# Reading the interface of a minibinder against Csm2

The starting design was a 64-residue minibinder that laid two helices against a mostly helical surface of Csm2, a CRISPR system Cms protein from Chloroflexota. All structures were predicted, and each change was judged from its modelled interface, with nothing measured.

Target sequence: MTQPRQGLERDRQDPRGNRPPAAGLPEGYLRNGYFDAKGNVLPEVIQAWPMELAKTFLEVKPKLNTAQLRRFYAKVRDIEHRLDMDDDKELFQSLKEQIYSLGPIAAAAVGRQNAPQQFKQFIDLNIPHAVRSVKHFKRGFVTHFQSIVAYVRYLEPKS

Starting binder: MTLEERFKLLGRLISAYFKSEPNSEEKEKLFKAIRDQFIEIIDPDDGEPKFSKEEIVAFLKSEQ

In silico complex, binder last:
């Protein structure tokens, strides 16, 4: 809203001015959402940002508990599988509550010291994009999250 | 396939995906192959791959 032509042009839409990036999240994270102008998943969404996020989640304290990450992943995949079985857009509308619930669930994980604040910030920043459409959820968010989980597995020593 | 081998294959698939023609059948197949690799890396028991190893190799050869 900032007014169409105030002196605050750093953000195209933000009327209050700018908010600094979250510590430990990639520079410019999700600035252009998940897709390029042709609707393809952005390179940084599928590869560079997931690698950087995975490193952060494993390096900060408390470090991301891998079991917690996989529980989030399982929930996200369950939502995707339901959409795969039924292409009804009204179903997606009802599933948005499940996507929104990732926020409080992440907050609880942080409170139990099973996840770092950066993981909650990651979830919170993705939710507005993930709920925009079935495509944003399935091709954008799920793909992005899968890449993060894959890189966490790659970077974490096996036991 | 080892985890390292899967990440090498994943990297090749991602490169081919970005080089492929927008809105083409090839690009969609590459995207699905990328998603298959993520699933195999994370939880190989979570569904069946959409593409065999031979099909993926064929995609990668045509990318060159």

The binder's first helix ran from Leu3 and Phe7, near target Tyr154, to Ile14, Tyr17 and Phe18, along the target stretch from Val41 to Gln47. Its second helix placed Phe31 against target Val41, Arg139 and Thr143, Arg35 beside target Glu80, and Phe38 and Ile42 over target Gln146 and Ala150.

## 1. F18L

With F18L, the design scored about level with the start, which remained the running best. Phe18 had touched target Leu42, Pro43 and Ile46, whereas leucine reached only Pro43. Binder Tyr17 settled against target Ile46, perhaps making up the difference.

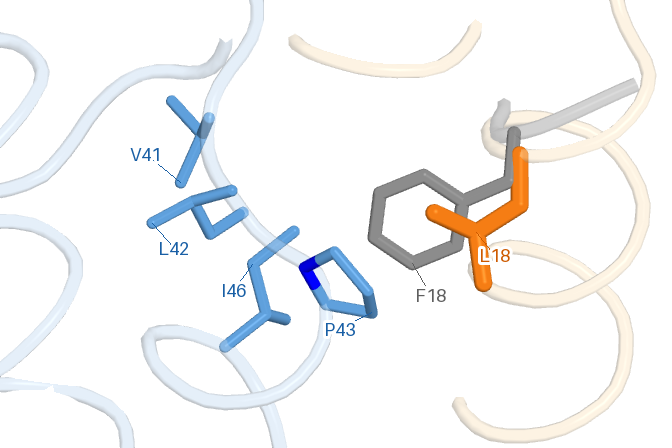
F18L beside target Leu42, Pro43 and Ile46, with the old side chain gray, the new one orange and target residues blue. In every panel, a dashed line is a polar contact in that particular model; the text follows the consensus of the predictions, so the two can differ.

## 2. I34Y+I39T

I34Y+I39T was predicted to weaken binding greatly. On the second helix, Tyr34 kept target Ile46 and added Thr143, while Thr39 traded packing against target Arg77 for hydrogen bonds to Arg77 and Gln146. However, binder Phe31 lost target Val41 and Thr143. The tyrosine may have crowded it, though neither change was tested alone.

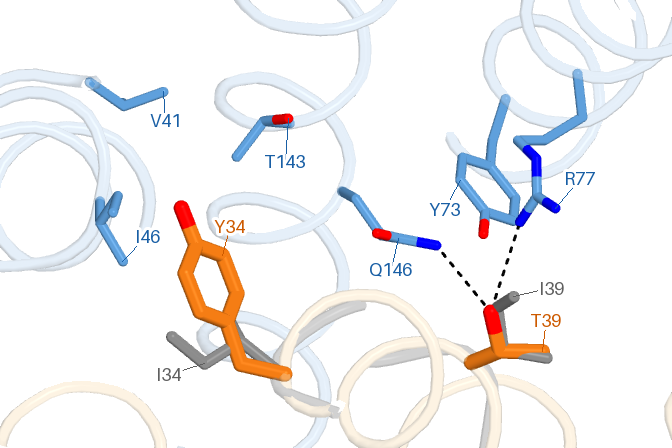
I34Y+I39T among target Ile46, Arg77, Thr143 and Gln146.

## 3. F7I+R35H

The F7I+R35H design scored below the start. Ile7 held target Tyr154 but lost Ala150 and Tyr151. His35 kept only a hydrogen bond to target Gln146, giving up arginine's salt bridge to Glu80, bond to the Lys38-distant backbone at Lys138, and packing. Shortening either side chain could have been responsible.

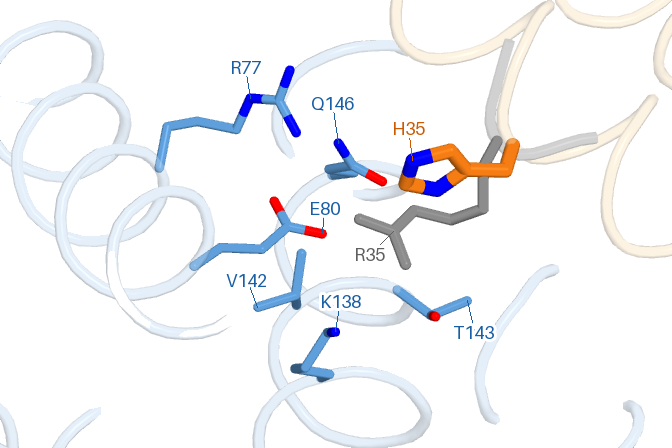
R35H with target Glu80, Lys138, Thr143 and Gln146.

## 4. F31S

F31S scored far below the start. The phenylalanine had rested against target Val41, Arg139 and Thr143, a space that small, polar serine probably could not fill. The variant could not be placed reliably on the target, so its contacts were unknown.

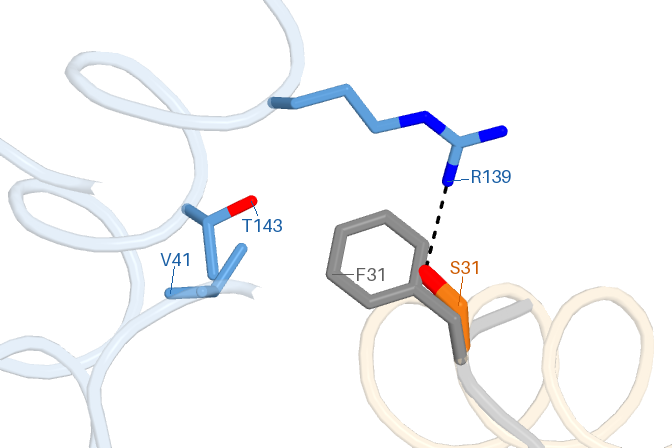
F31S near target Val41, Arg139 and Thr143.

## 5. Y17H+R35Q

Weaker binding was predicted for Y17H+R35Q. His17 lost the tyrosine's hydrogen bond to the backbone of target Val41, and binder Pro22 left target Lys38. Neutral Gln35 replaced arginine's whole network with a hydrogen bond to target Thr143. Either site could explain the drop.

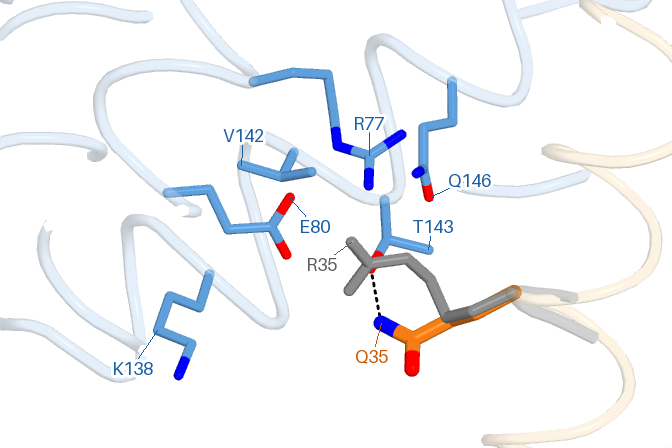
R35Q among target Glu80, Thr143 and Gln146.

## 6. F31G

F31G was predicted to weaken binding sharply. Glycine made no lasting target contact, and binder Tyr17 and Arg35 lost their hydrogen bonds to the target backbone at Val41 and Lys138. The ring seemed to help seat its neighbours, although glycine may also have destabilized the helix.

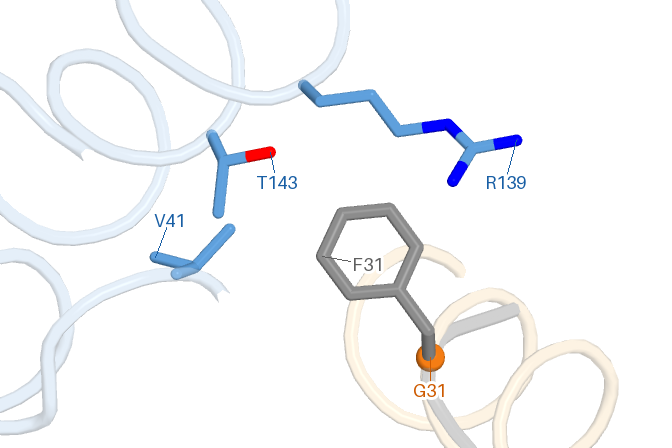
F31G facing target Val41, Arg139 and Thr143.

## 7. I39Y

I39Y scored below the running best, still the starting design. Isoleucine had leaned on target Arg77, but tyrosine only grazed Arg77 and Gln146. The larger ring apparently fitted less well than the compact aliphatic group.

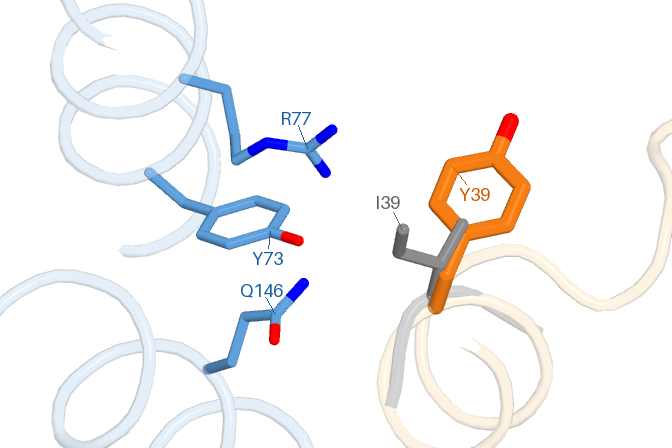
I39Y alongside target Tyr73, Arg77 and Gln146.

## 8. Y17N+I42Q

Together, Y17N+I42Q scored far below the start. Asn17 no longer reached the backbone of target Val41. Gln42 stayed against target Tyr73 and Val149, even hydrogen bonding to Tyr73, but lost Gln146, Ala150 and a backbone bond to Arg70. An amide may suit this largely nonpolar patch poorly, though its effect was not isolated.

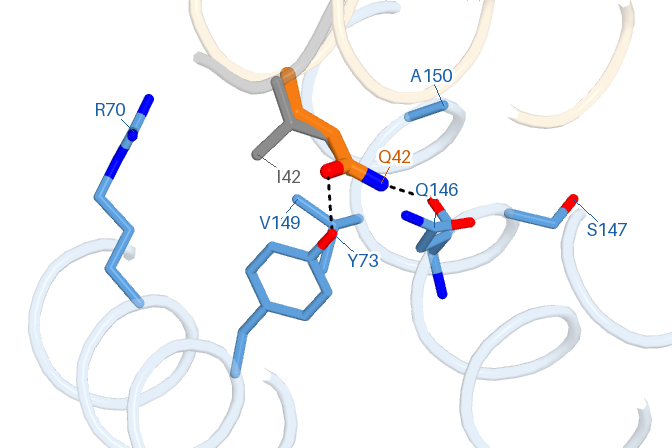
I42Q with target Arg70, Tyr73, Val149 and Ala150.

## 9. I14E

I14E was predicted to strengthen binding and became the running best. Glutamate preserved the first helix's packing against target Ile46 and Gln47 and added a hydrogen bond to Gln47. Its methylene groups could stand in for isoleucine while its carboxylate accepted the bond, which plausibly outweighed binder Phe18 losing target Leu42.

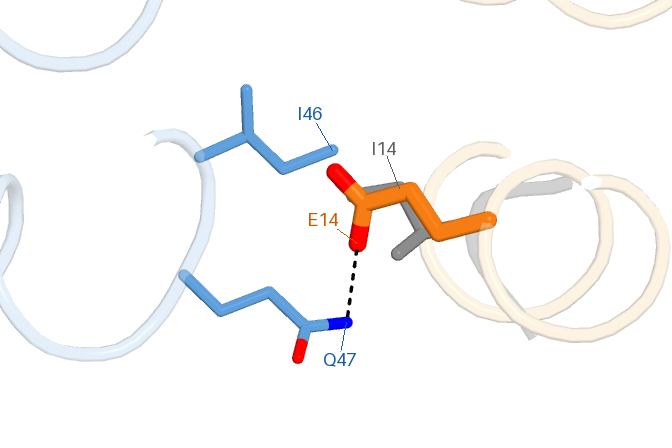
I14E beside target Ile46 and Gln47.

## 10. I42V

Added to the I14E design, I42V scored below it. Valine still met target Tyr73, Val149 and Ala150, but lost Gln146 and the backbone hydrogen bond to Arg70. Since valine is just one carbon smaller, reach appeared to matter here as well as hydrophobicity.

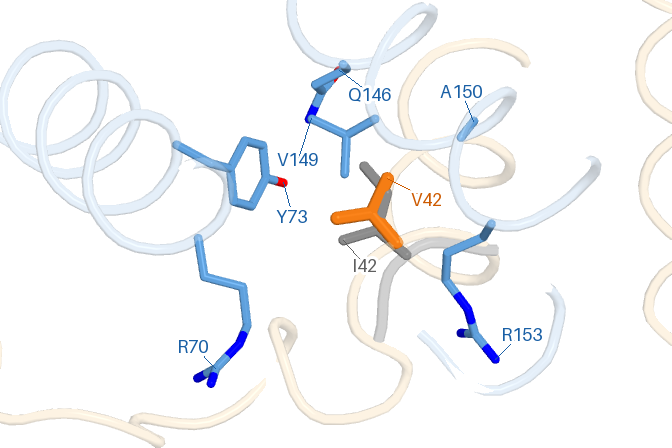
I42V among target Arg70, Tyr73, Gln146, Val149 and Ala150.

## 11. F7M+Y17N

Much weaker binding was predicted for F7M+Y17N. These changes removed both the ring lying against target Ala150, Tyr151 and Tyr154 and the tyrosine bonded to target Val41. No dependable arrangement of the complex emerged, so contacts could not show which loss mattered.

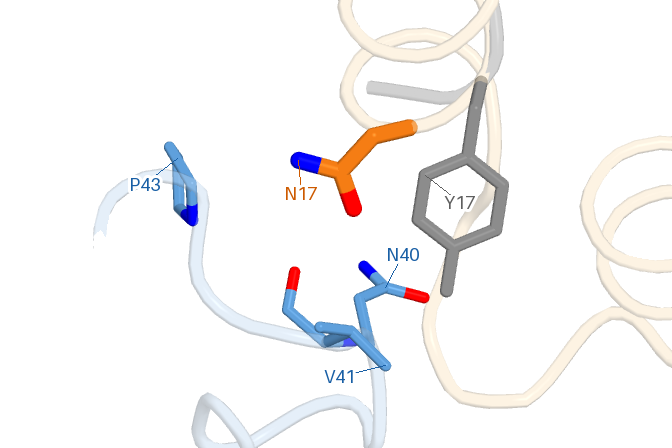
Y17N, overlaid on the earlier design's pose, near target Asn40, Val41 and Pro43.

## 12. Y17K

Y17K scored far below the running best, and its position on the target was uncertain. Lysine is long and can donate hydrogen bonds, but a flexible, charged chain was probably a poor substitute for a rigid ring presenting a hydroxyl to the backbone of target Val41.

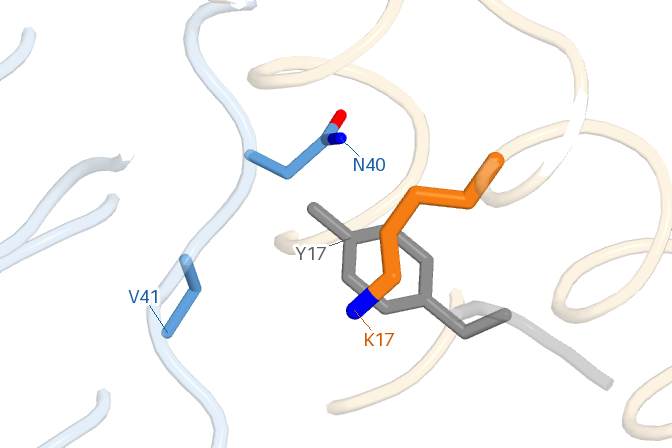
Y17K, superimposed on the earlier design's pose, beside target Asn40 and Val41.

## 13. F7M

On its own, F7M left predicted binding essentially unchanged and was not kept. Methionine retained target Tyr151 and Tyr154 but lost Ala150. Among other shifts, target Arg77 lost binder Ile39 and gained a salt bridge with binder Asp46. This tolerance pointed to Y17N as the likelier problem in design 11.

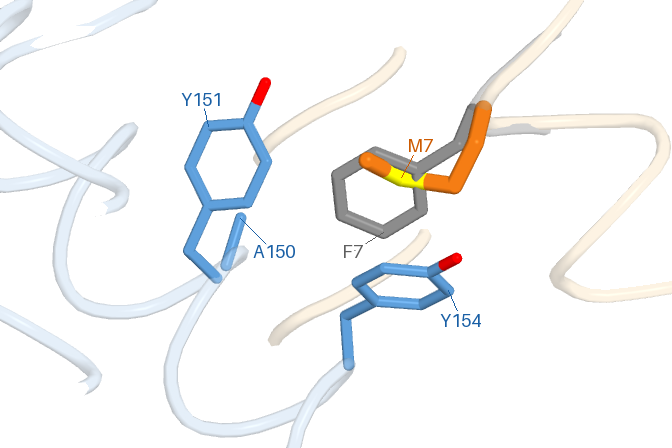
F7M against target Ala150, Tyr151 and Tyr154.

## 14. E14I+P44S

E14I+P44S scored below the running best. Restoring isoleucine removed the hydrogen bond to target Gln47, while Ser44, in a binder loop, hydrogen bonded to target Arg153, which proline had only brushed. Binder Tyr17 also lost target Val41, and binder Phe18 and Phe38 lost target Ile46. Given design 9, the reversal probably contributed; serine's own effect stayed unclear.

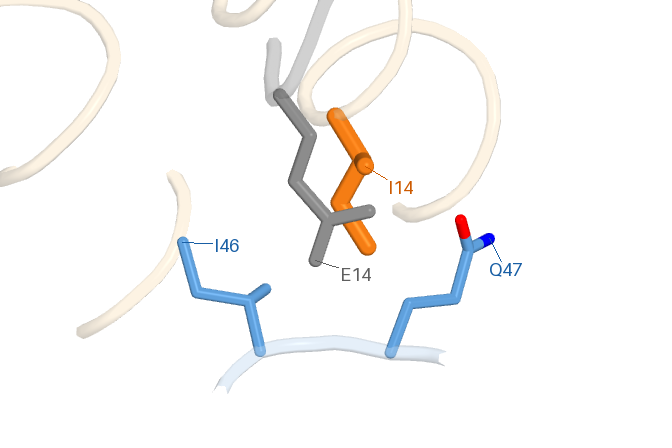
E14I next to target Ile46 and Gln47.

## 15. R35N

R35N was predicted to weaken binding substantially. Asparagine hydrogen bonded to target Thr143 and Gln146 but lost the Glu80 salt bridge and the bond to the Lys138 backbone. Arginine's length and charge seemed worth more than any repulsion from nearby target Arg77.

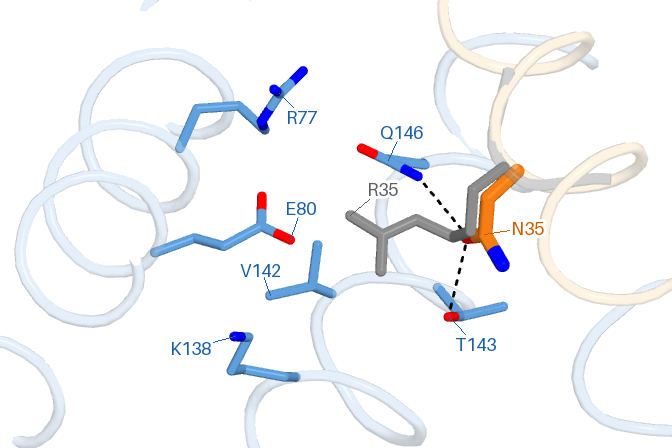
R35N with target Arg77, Glu80, Thr143 and Gln146.

## 16. R35Y

The R35Y design scored far below the running best. Tyrosine reached target Glu80 and Gln146, but offered Glu80 a neutral hydrogen bond in place of a salt bridge. Binder Phe38 and Ile39 lost target Ile46 and Arg77, respectively, although binder Glu48 gained a bond to target His81. Reach alone was apparently insufficient.

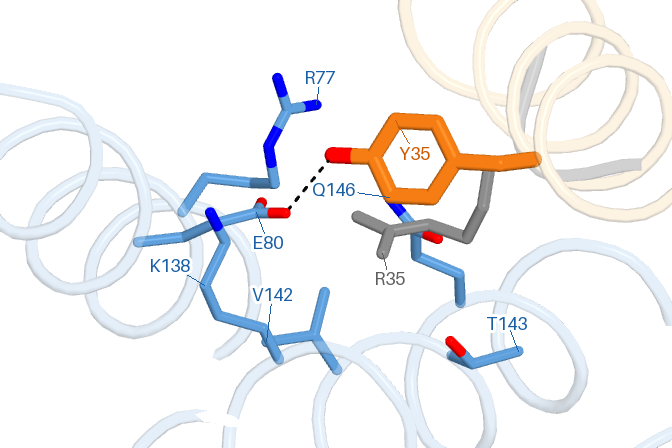
R35Y beside target Arg77, Glu80 and Gln146.

## 17. K27N+K32D

K27N+K32D scored above the I14E design, and both changes were kept. Where Lys27 had simply rested against target Asn40, Asn27 hydrogen bonded to it. Binder Tyr17 and Pro22 also gained contacts with that asparagine, while binder Phe31 lost target Val41. Position 32 made no stable target contact before or after, so the contacts favored Asn27 as the explanation, but a charge effect from Asp32 remained possible.

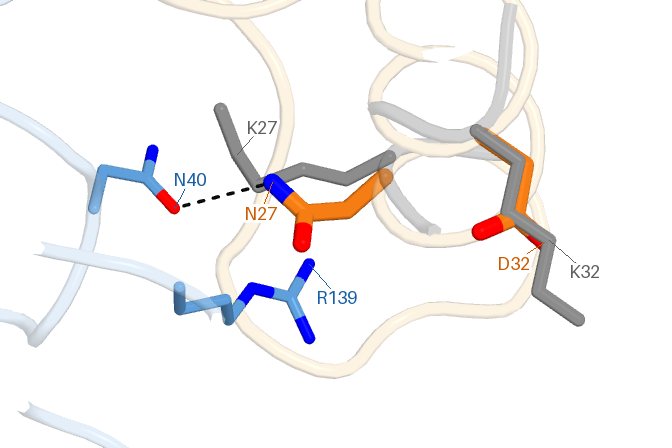
K27N+K32D with target Asn40 and Arg139.

## What this target wants

The overall best design carried I14E+K27N+K32D and scored far above the start, with a confidently predicted interface.

Final binder: MTLEERFKLLGRLESAYFKSEPNSEENEKLFDAIRDQFIEIIDPDDGEPKFSKEEIVAFLKSEQ

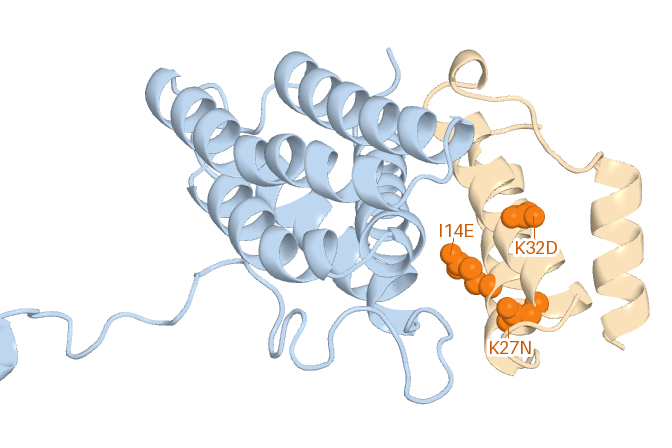
The whole final complex, with the target pale blue, the binder pale orange and the I14E+K27N+K32D side chains as orange spheres.

On the binder's second helix, the predictions favored a bulky Phe31 against target Arg139 and Thr143, a long, positive Arg35 reaching target Glu80, and isoleucines at 39, against target Arg77, and 42, against target Tyr73, Val149 and Ala150. Binder Phe38 also sat in the interface but was never varied.

Along the target stretch from Asn40 to Gln47, they favored side chains that both pack and hydrogen bond, namely binder Tyr17 and Glu14, along with Asn27, tested only with Asp32. Binder position 7 tolerated methionine, and position 18 tolerated leucine.

The predictions argued against shrinking binder Phe31 or Ile42, replacing Tyr17 or Arg35, and putting tyrosine at 39. New hydrogen bonds accompanied gains only where the existing interface stayed largely intact.